Side-chain substitutions in a nanobody against a DUF218 protein

The target is a DUF218 domain-containing protein from Paracoccaceae.

Target sequence: MTPYVIVLGAAVWPGGVASPTLARRASHAAALALQTGGTVITTGGLGKHPPTEAAVAAAICAGLGVPGDRILTEVLSTTTYENLANAKRLMPAGATAVIVTDYYHLPRARLTAWALGINATGSFPRGGLRQTPLHRHLRQVLREALALPVYAVRLALGRHPKD

Starting nanobody sequence: EVQLVESGGGLVQPGGSLRLSCAASGFDIEFAFMSWVRQAPGKGLEWIGRIFYQYPTKYNPSLQSLVTISRDNSKNTLYLQMNSLRAEDTATYYCARFLNYKGGFDYWGQGTTVTVSS

Co-folded model of the target and the binder:
Amino acid sequence: MTPYVIVLGAAVWPGGVASPTLARRASHAAALALQTGGTVITTGGLGKHPPTEAAVAAAICAGLGVPGDRILTEVLSTTTYENLANAKRLMPAGATAVIVTDYYHLPRARLTAWALGINATGSFPRGGLRQTPLHRHLRQVLREALALPVYAVRLALGRHPKD
Amino acid sequence: EVQLVESGGGLVQPGGSLRLSCAASGFDIEFAFMSWVRQAPGKGLEWIGRIFYQYPTKYNPSLQSLVTISRDNSKNTLYLQMNSLRAEDTATYYCARFLNYKGGFDYWGQGTTVTVSS
């Protein structure tokens, strides 16, 4: 079966446009969905700036040509766990997924999907990697490395992890 | 506050060229779907094309040979280059931002009028 494409939310900037991170994730997910015929699930609720992250990501997917009947939005999540748990509820039992997020976030996202029983692989956008300064790459990798053990412990204890 | 302000319109002779500008404020145009749309007197809206992020610009096929859409991200400004202008290109030209996956544009400029006449 064609896998679902789950896009993890990221910031919406002033004026209701995607941050560069969200734009890259949504664009990558759209490309996968167009290539495979899969359904995109956009995730993420209201952050600092309206509208919801999921709505902005969905707009990008639609603008890139994903048909509206292949876009589902999940607008309530505020954490990685919630993104994936809520996306799972929109999928039929036994469905597979590709999780779209940044490379440094994939380990935590895939761990969370595994803990939720989601049969998923990961994919990340490559755009912007060369334009991003090395110190920012290192900061993101370090942040995720520090977060991953905490997330793993909380998932193992049955707690709802926070990002 | 989101604002779009078109400029560069005016009177031009047939066969001439013109570049329109759309200055955007309140958001980053690189990460928005930005379009040019025109309306000839007494006619409906005609979509010219759109630009988004690093994706190839899309054009109305009937206008593709006559127009080029570009932007300068450092100036947050969208451009429309028009060449070989004809009388039927007389219209008010708008820049607009695409809002949501259900379709439609949420912000429009005031428009700039192009008149192609001898």

All structures and binding effects described here are computed predictions, not measurements.

The first candidate carries F98Y in the binder's CDR3 (numbering is sequential along each chain, not an antibody scheme). In the starting design, our initial incumbent, F98 rests against target A59. The candidate scores about level with the incumbent, which stays. Y98 keeps no steady contact with the target, so the phenylalanine's contact probably contributes little.

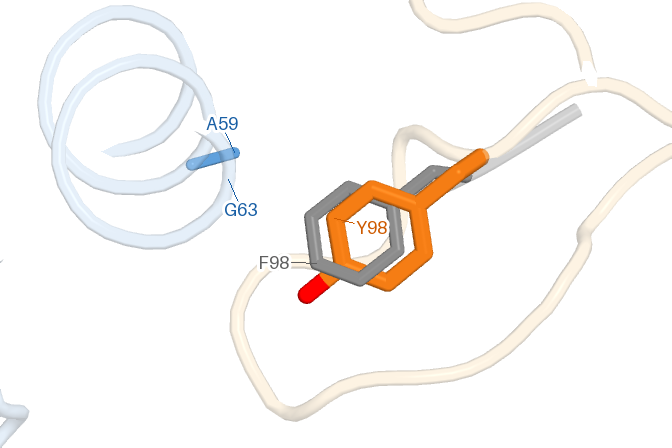
F98Y near target A59 and G63, with the old side chain gray, the new one orange and target residues blue. Here and below, any dashes link polar atoms that lie close in one sampled model; the description keeps to bonds found in a majority of the models.

Next comes F52L in CDR2, where the phenylalanine lies against target I60 and L64, two hydrophobic helix residues. This candidate scores far below the incumbent, and it cannot be placed reliably on the target. Leucine is also hydrophobic, which suggests that the site needs the size or flat face of the ring as well.

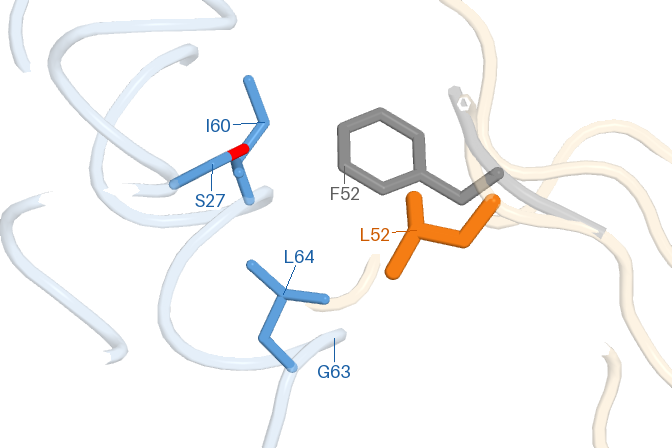
F52L laid onto the incumbent's pose, beside target S27, I60, G63 and L64.

R50G removes a CDR2 arginine that hydrogen-bonds to the backbone of target G63. The result is far inferior by the score, with no dependable binding geometry. Glycine has no side chain to reach a backbone carbonyl, so an anchoring bond is probably lost.

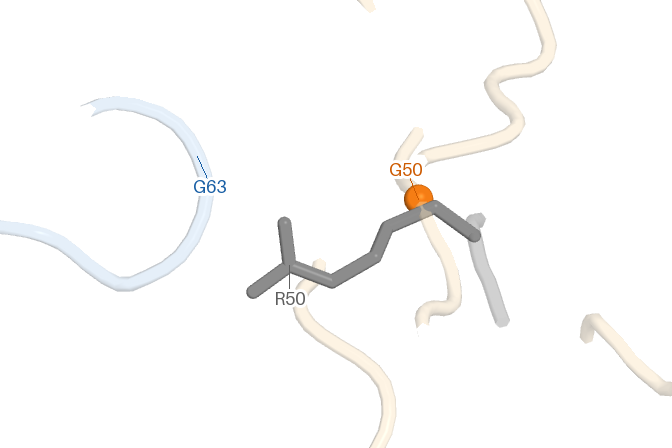
R50G shown with target G63.

Y53E replaces a CDR2 tyrosine that both lies against target R24 and hydrogen-bonds to it. The candidate scores below the incumbent, and its placement is uncertain. Glutamate could in principle pair with arginine, but opposite charge apparently does not make up for a ring lying along that long side chain.

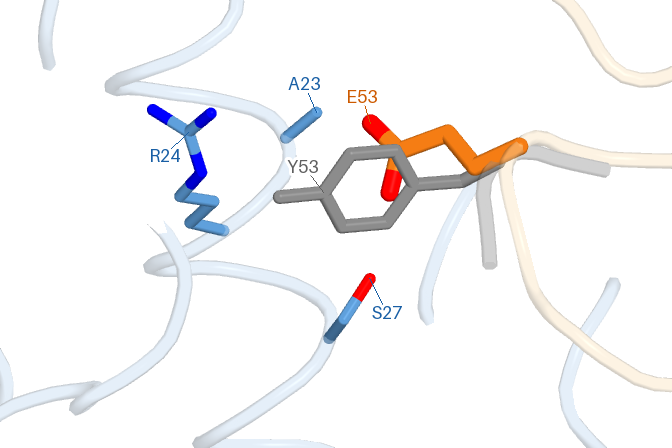
Y53E beside target A23, R24 and S27.

The following candidate combines F33M with F52L. Binder F33, in CDR1, covers target I60, G63 and L64, and F52 shares I60 and L64. The pair scores far below the incumbent and yields no trustworthy pose. Since F52L alone is already very damaging, we cannot tell what the methionine does.

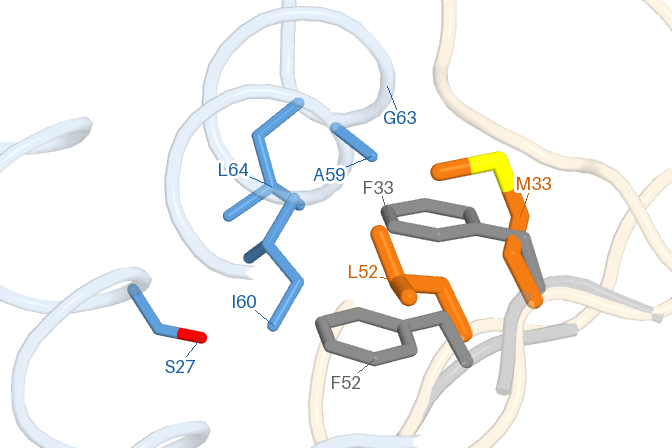
F33M and F52L overlaid on the incumbent's pose, with target I60, G63 and L64 among the residues drawn.

Q54E and N100P arrive together. Binder Q54 in CDR2 has no steady partner, while N100 in CDR3 only grazes target A59. The candidate is superior by the score and becomes the incumbent, carrying both substitutions forward. P100 now sits against target A59, and E54 brushes target G127.

The pose also shifts. Binder F31 gains contact with target R24, and Y55 gains packing and a backbone hydrogen bond at target A31. Binder F27 leaves target V17, while Y53 and R97 lose their hydrogen bonds to target R24 and G15, respectively. Proline may stiffen the loop while offering a nonpolar surface to the alanine, but neither substitution can be credited alone.

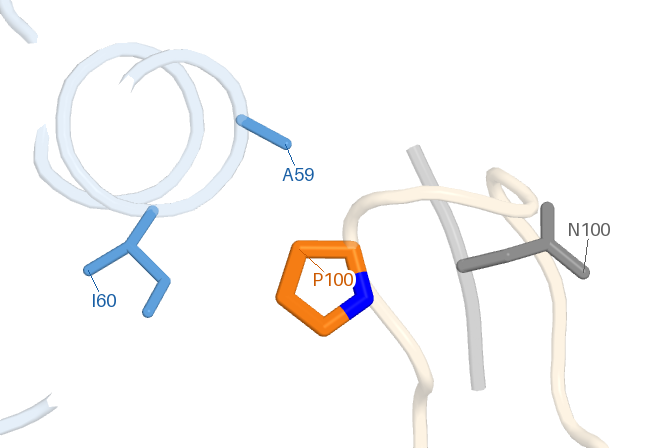
N100P near target A59 and I60, with the old binder laid onto the new pose.

F33W and Y101K change two aromatic residues. In the new incumbent, F33 contacts target L64, and Y101 in CDR3 lies against target P51 and A55. The candidate is far inferior by the score and has no reliable placement. Tryptophan may be too bulky, and a charged lysine may suit the nonpolar patch poorly, though the two effects cannot be separated.

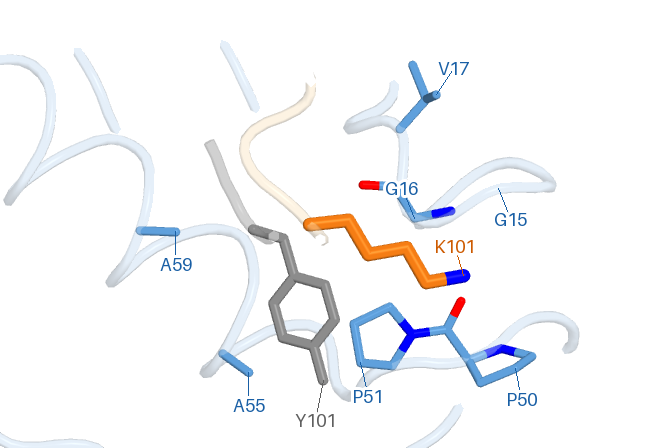
Y101K laid onto the incumbent's pose, near target V17, P51, A55 and A59.

Y101G, made alone, removes the ring that meets target P51 and A55. It scores far below the incumbent, and no convincing pose emerges. The ring's packing is probably important, although glycine may also make the loop too flexible.

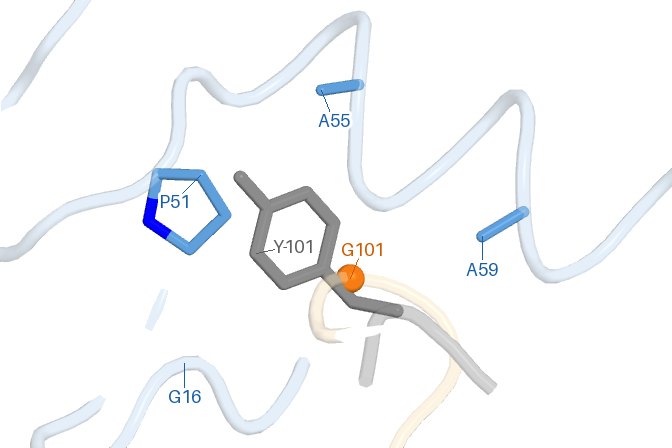
Y101G with target G16, P51, A55 and A59.

Y53R and Y55R put two arginines into CDR2. Binder Y53 rests on target R24, while Y55 contacts target S27, A31 and L64 and hydrogen-bonds to the backbone of the first two. By the score this candidate is far inferior, and its position on the target is unresolved. Repulsion from target R24 is a plausible cause, as is lost ring packing, but the blame cannot be assigned to either substitution.

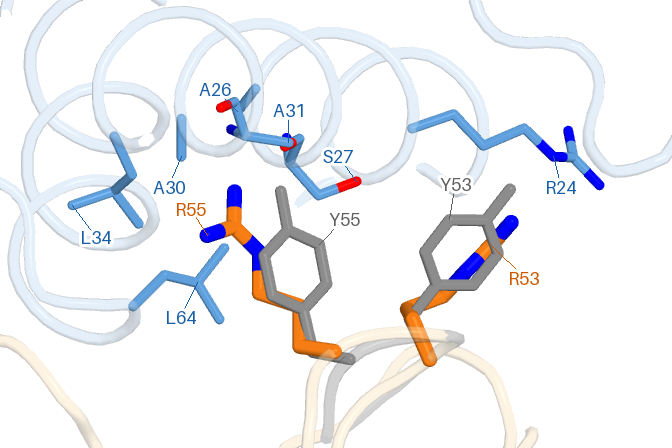
Y53R and Y55R overlaid on the incumbent's pose, near target R24, S27, A31 and L64.

T57P alters a CDR2 threonine that has no steady contact with the target. The candidate scores far above the incumbent and replaces it, so P57 joins E54 and P100. The proline makes no steady contact either, and contacts therefore do not explain the gain. One possibility is that its restricted backbone helps hold the nearby binder residues R50, F52 and Y53 in a useful arrangement.

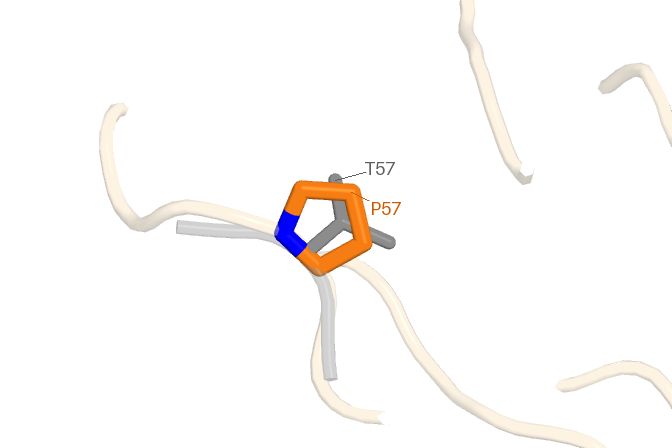
T57P, with no target residue close enough to be drawn.

E54S exchanges the glutamate that lightly touches target G127 for a small, neutral side chain. This candidate is inferior by the score, so E54 stays. Serine makes no steady contact. Glutamate's reach or charge may help, but such a marginal contact is thin evidence for a mechanism.

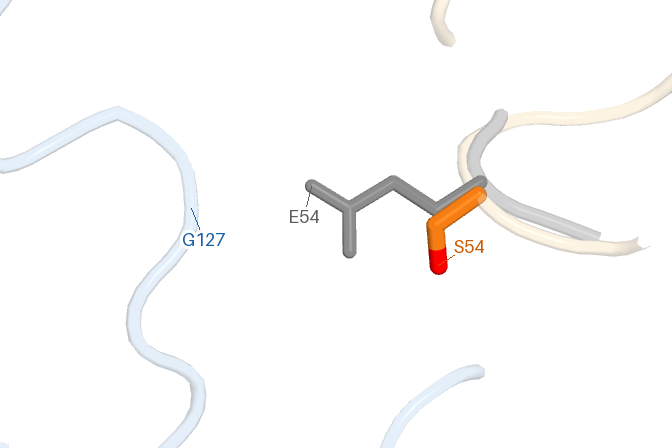
E54S shown with target G127.

F31L and F52I turn two rings into branched aliphatic side chains. Binder F31, in CDR1, covers target P20, A23 and R24, and F52 lies on target I60 and L64. The candidate scores far below the incumbent, without a dependable pose. This agrees with the idea that position 52 needs its ring, but leaves the separate cost of F31L unknown.

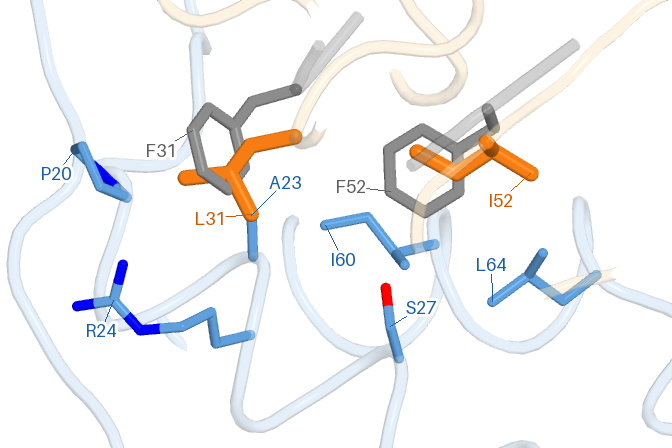
F31L and F52I with target P20, A23, R24, S27, I60 and L64.

Y55A trims away the tyrosine that contacts target S27, A31 and L64 and hydrogen-bonds to the backbone of S27 and A31. The candidate scores above the incumbent and takes its place, adding A55 to the retained substitutions. The alanine only skims target L64, so the gain comes despite lost contacts. Perhaps the large ring carries a cost in crowding or desolvation that its interactions do not repay.

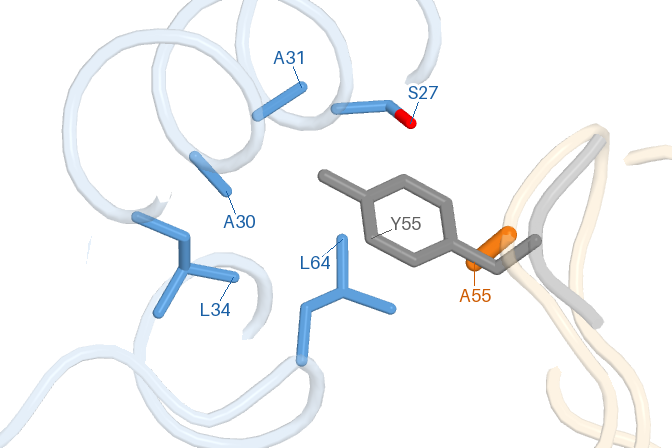
Y55A beside target S27, A30, A31, L34 and L64.

R97V changes an arginine at the base of CDR3 that now only grazes target V17. The result is far inferior by the score. V97 has no steady target contact, and binder Y101 trades target A55 for A59. That movement suggests that the arginine matters indirectly, by supporting the loop that positions Y101.

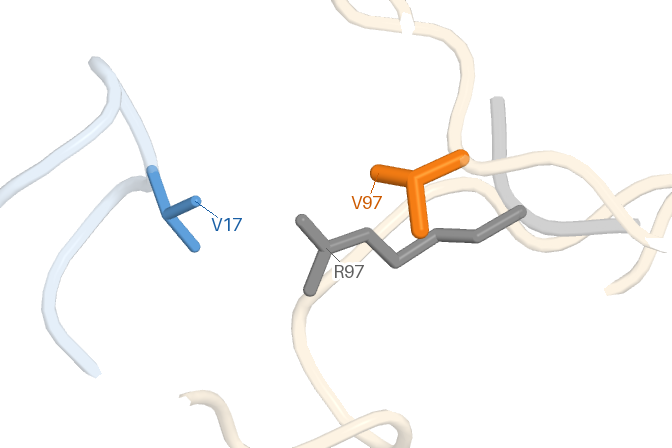
R97V shown with target V17.

Y53G removes a tyrosine that, in this incumbent, again hydrogen-bonds to target R24 and lies against both R24 and S27. The candidate scores below the incumbent. Glycine keeps no steady contact, and together with Y53E this points to a benefit from the tyrosine's combination of ring and hydroxyl.

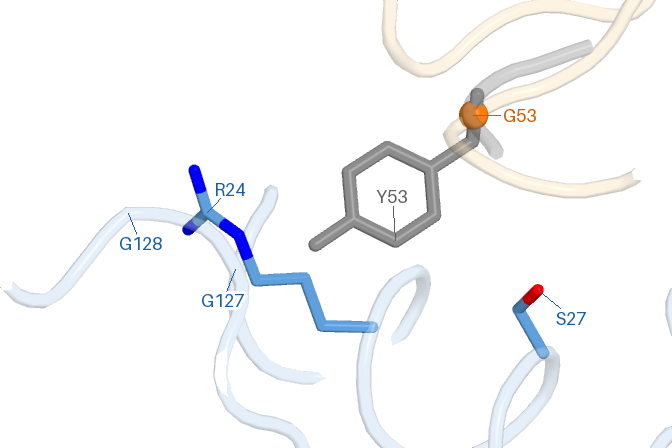
Y53G near target R24, S27, G127 and G128.

G104A adds a methyl group at a CDR3 position with no steady target partner. The candidate is about equal by the score, and the incumbent keeps its glycine. Alanine finds no partner either, so the position seems to tolerate the addition without profiting from it.

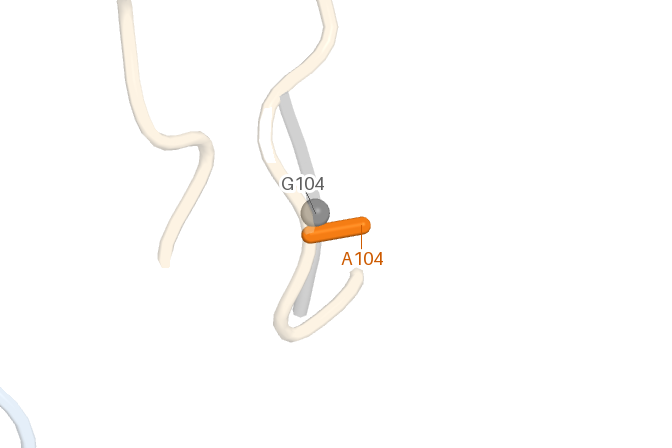
G104A, with no target residue near enough to appear.

R50L puts a hydrophobic side chain in place of the arginine that hydrogen-bonds to the backbone of target G63. It scores far below the incumbent. L50 makes no steady contact with the target. Since leucine and glycine both fare so poorly, the position probably needs arginine's long reach and hydrogen-bond donors, which bulk alone cannot supply.

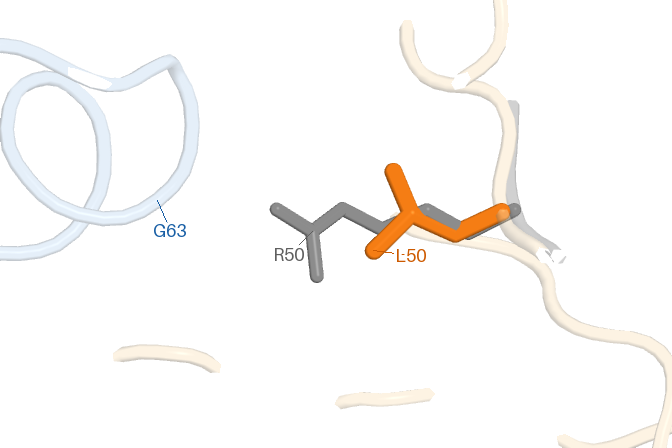
R50L beside target G63.

The best design overall is the incumbent carrying Q54E, Y55A, T57P and N100P. It scores far above the starting design, and its interface is predicted with confidence.

Final nanobody sequence: EVQLVESGGGLVQPGGSLRLSCAASGFDIEFAFMSWVRQAPGKGLEWIGRIFYEAPPKYNPSLQSLVTISRDNSKNTLYLQMNSLRAEDTATYYCARFLPYKGGFDYWGQGTTVTVSS

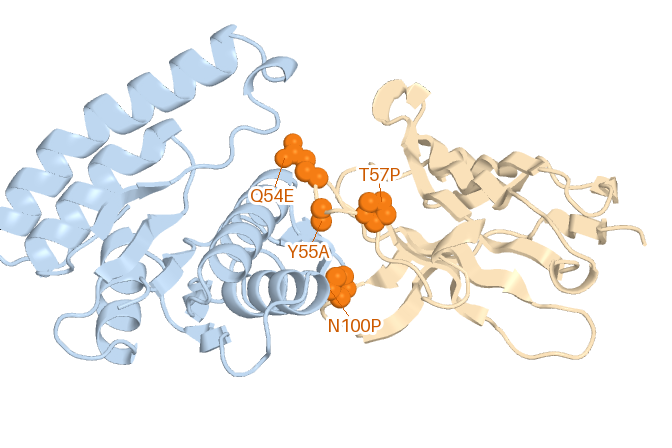
The whole final complex, with the target pale blue, the binder pale orange and the side chains that differ from the start as orange spheres.

Against this target, the predictions favor aromatic side chains spread over a largely helical surface. Binder F33 and F52 cover the hydrophobic patch at target I60 and L64, F31 covers target P20, A23 and R24, and Y101 meets target P51 and A55. Single substitutions support the rings at 52 and 101, whereas the case for 31 and 33 rests on contacts and paired changes. The favored polar residues are an arginine at binder position 50, reaching the backbone of target G63, and a tyrosine at 53, both packing and hydrogen-bonding with target R24.

Around this core, predicted binding is better with proline at binder position 57, a small alanine at 55 and arginine kept at 97, although none has much direct contact. Glutamate at 54 and proline at 100 are favored as a pair, with that proline lying against target A59 and I60.

The predictions argue against aliphatic replacements for binder F52, against glycine or leucine at 50, and against stripping the ring from 53 or 101. They also disfavor serine at 54, valine at 97 and a pair of arginines at 53 and 55, near target R24.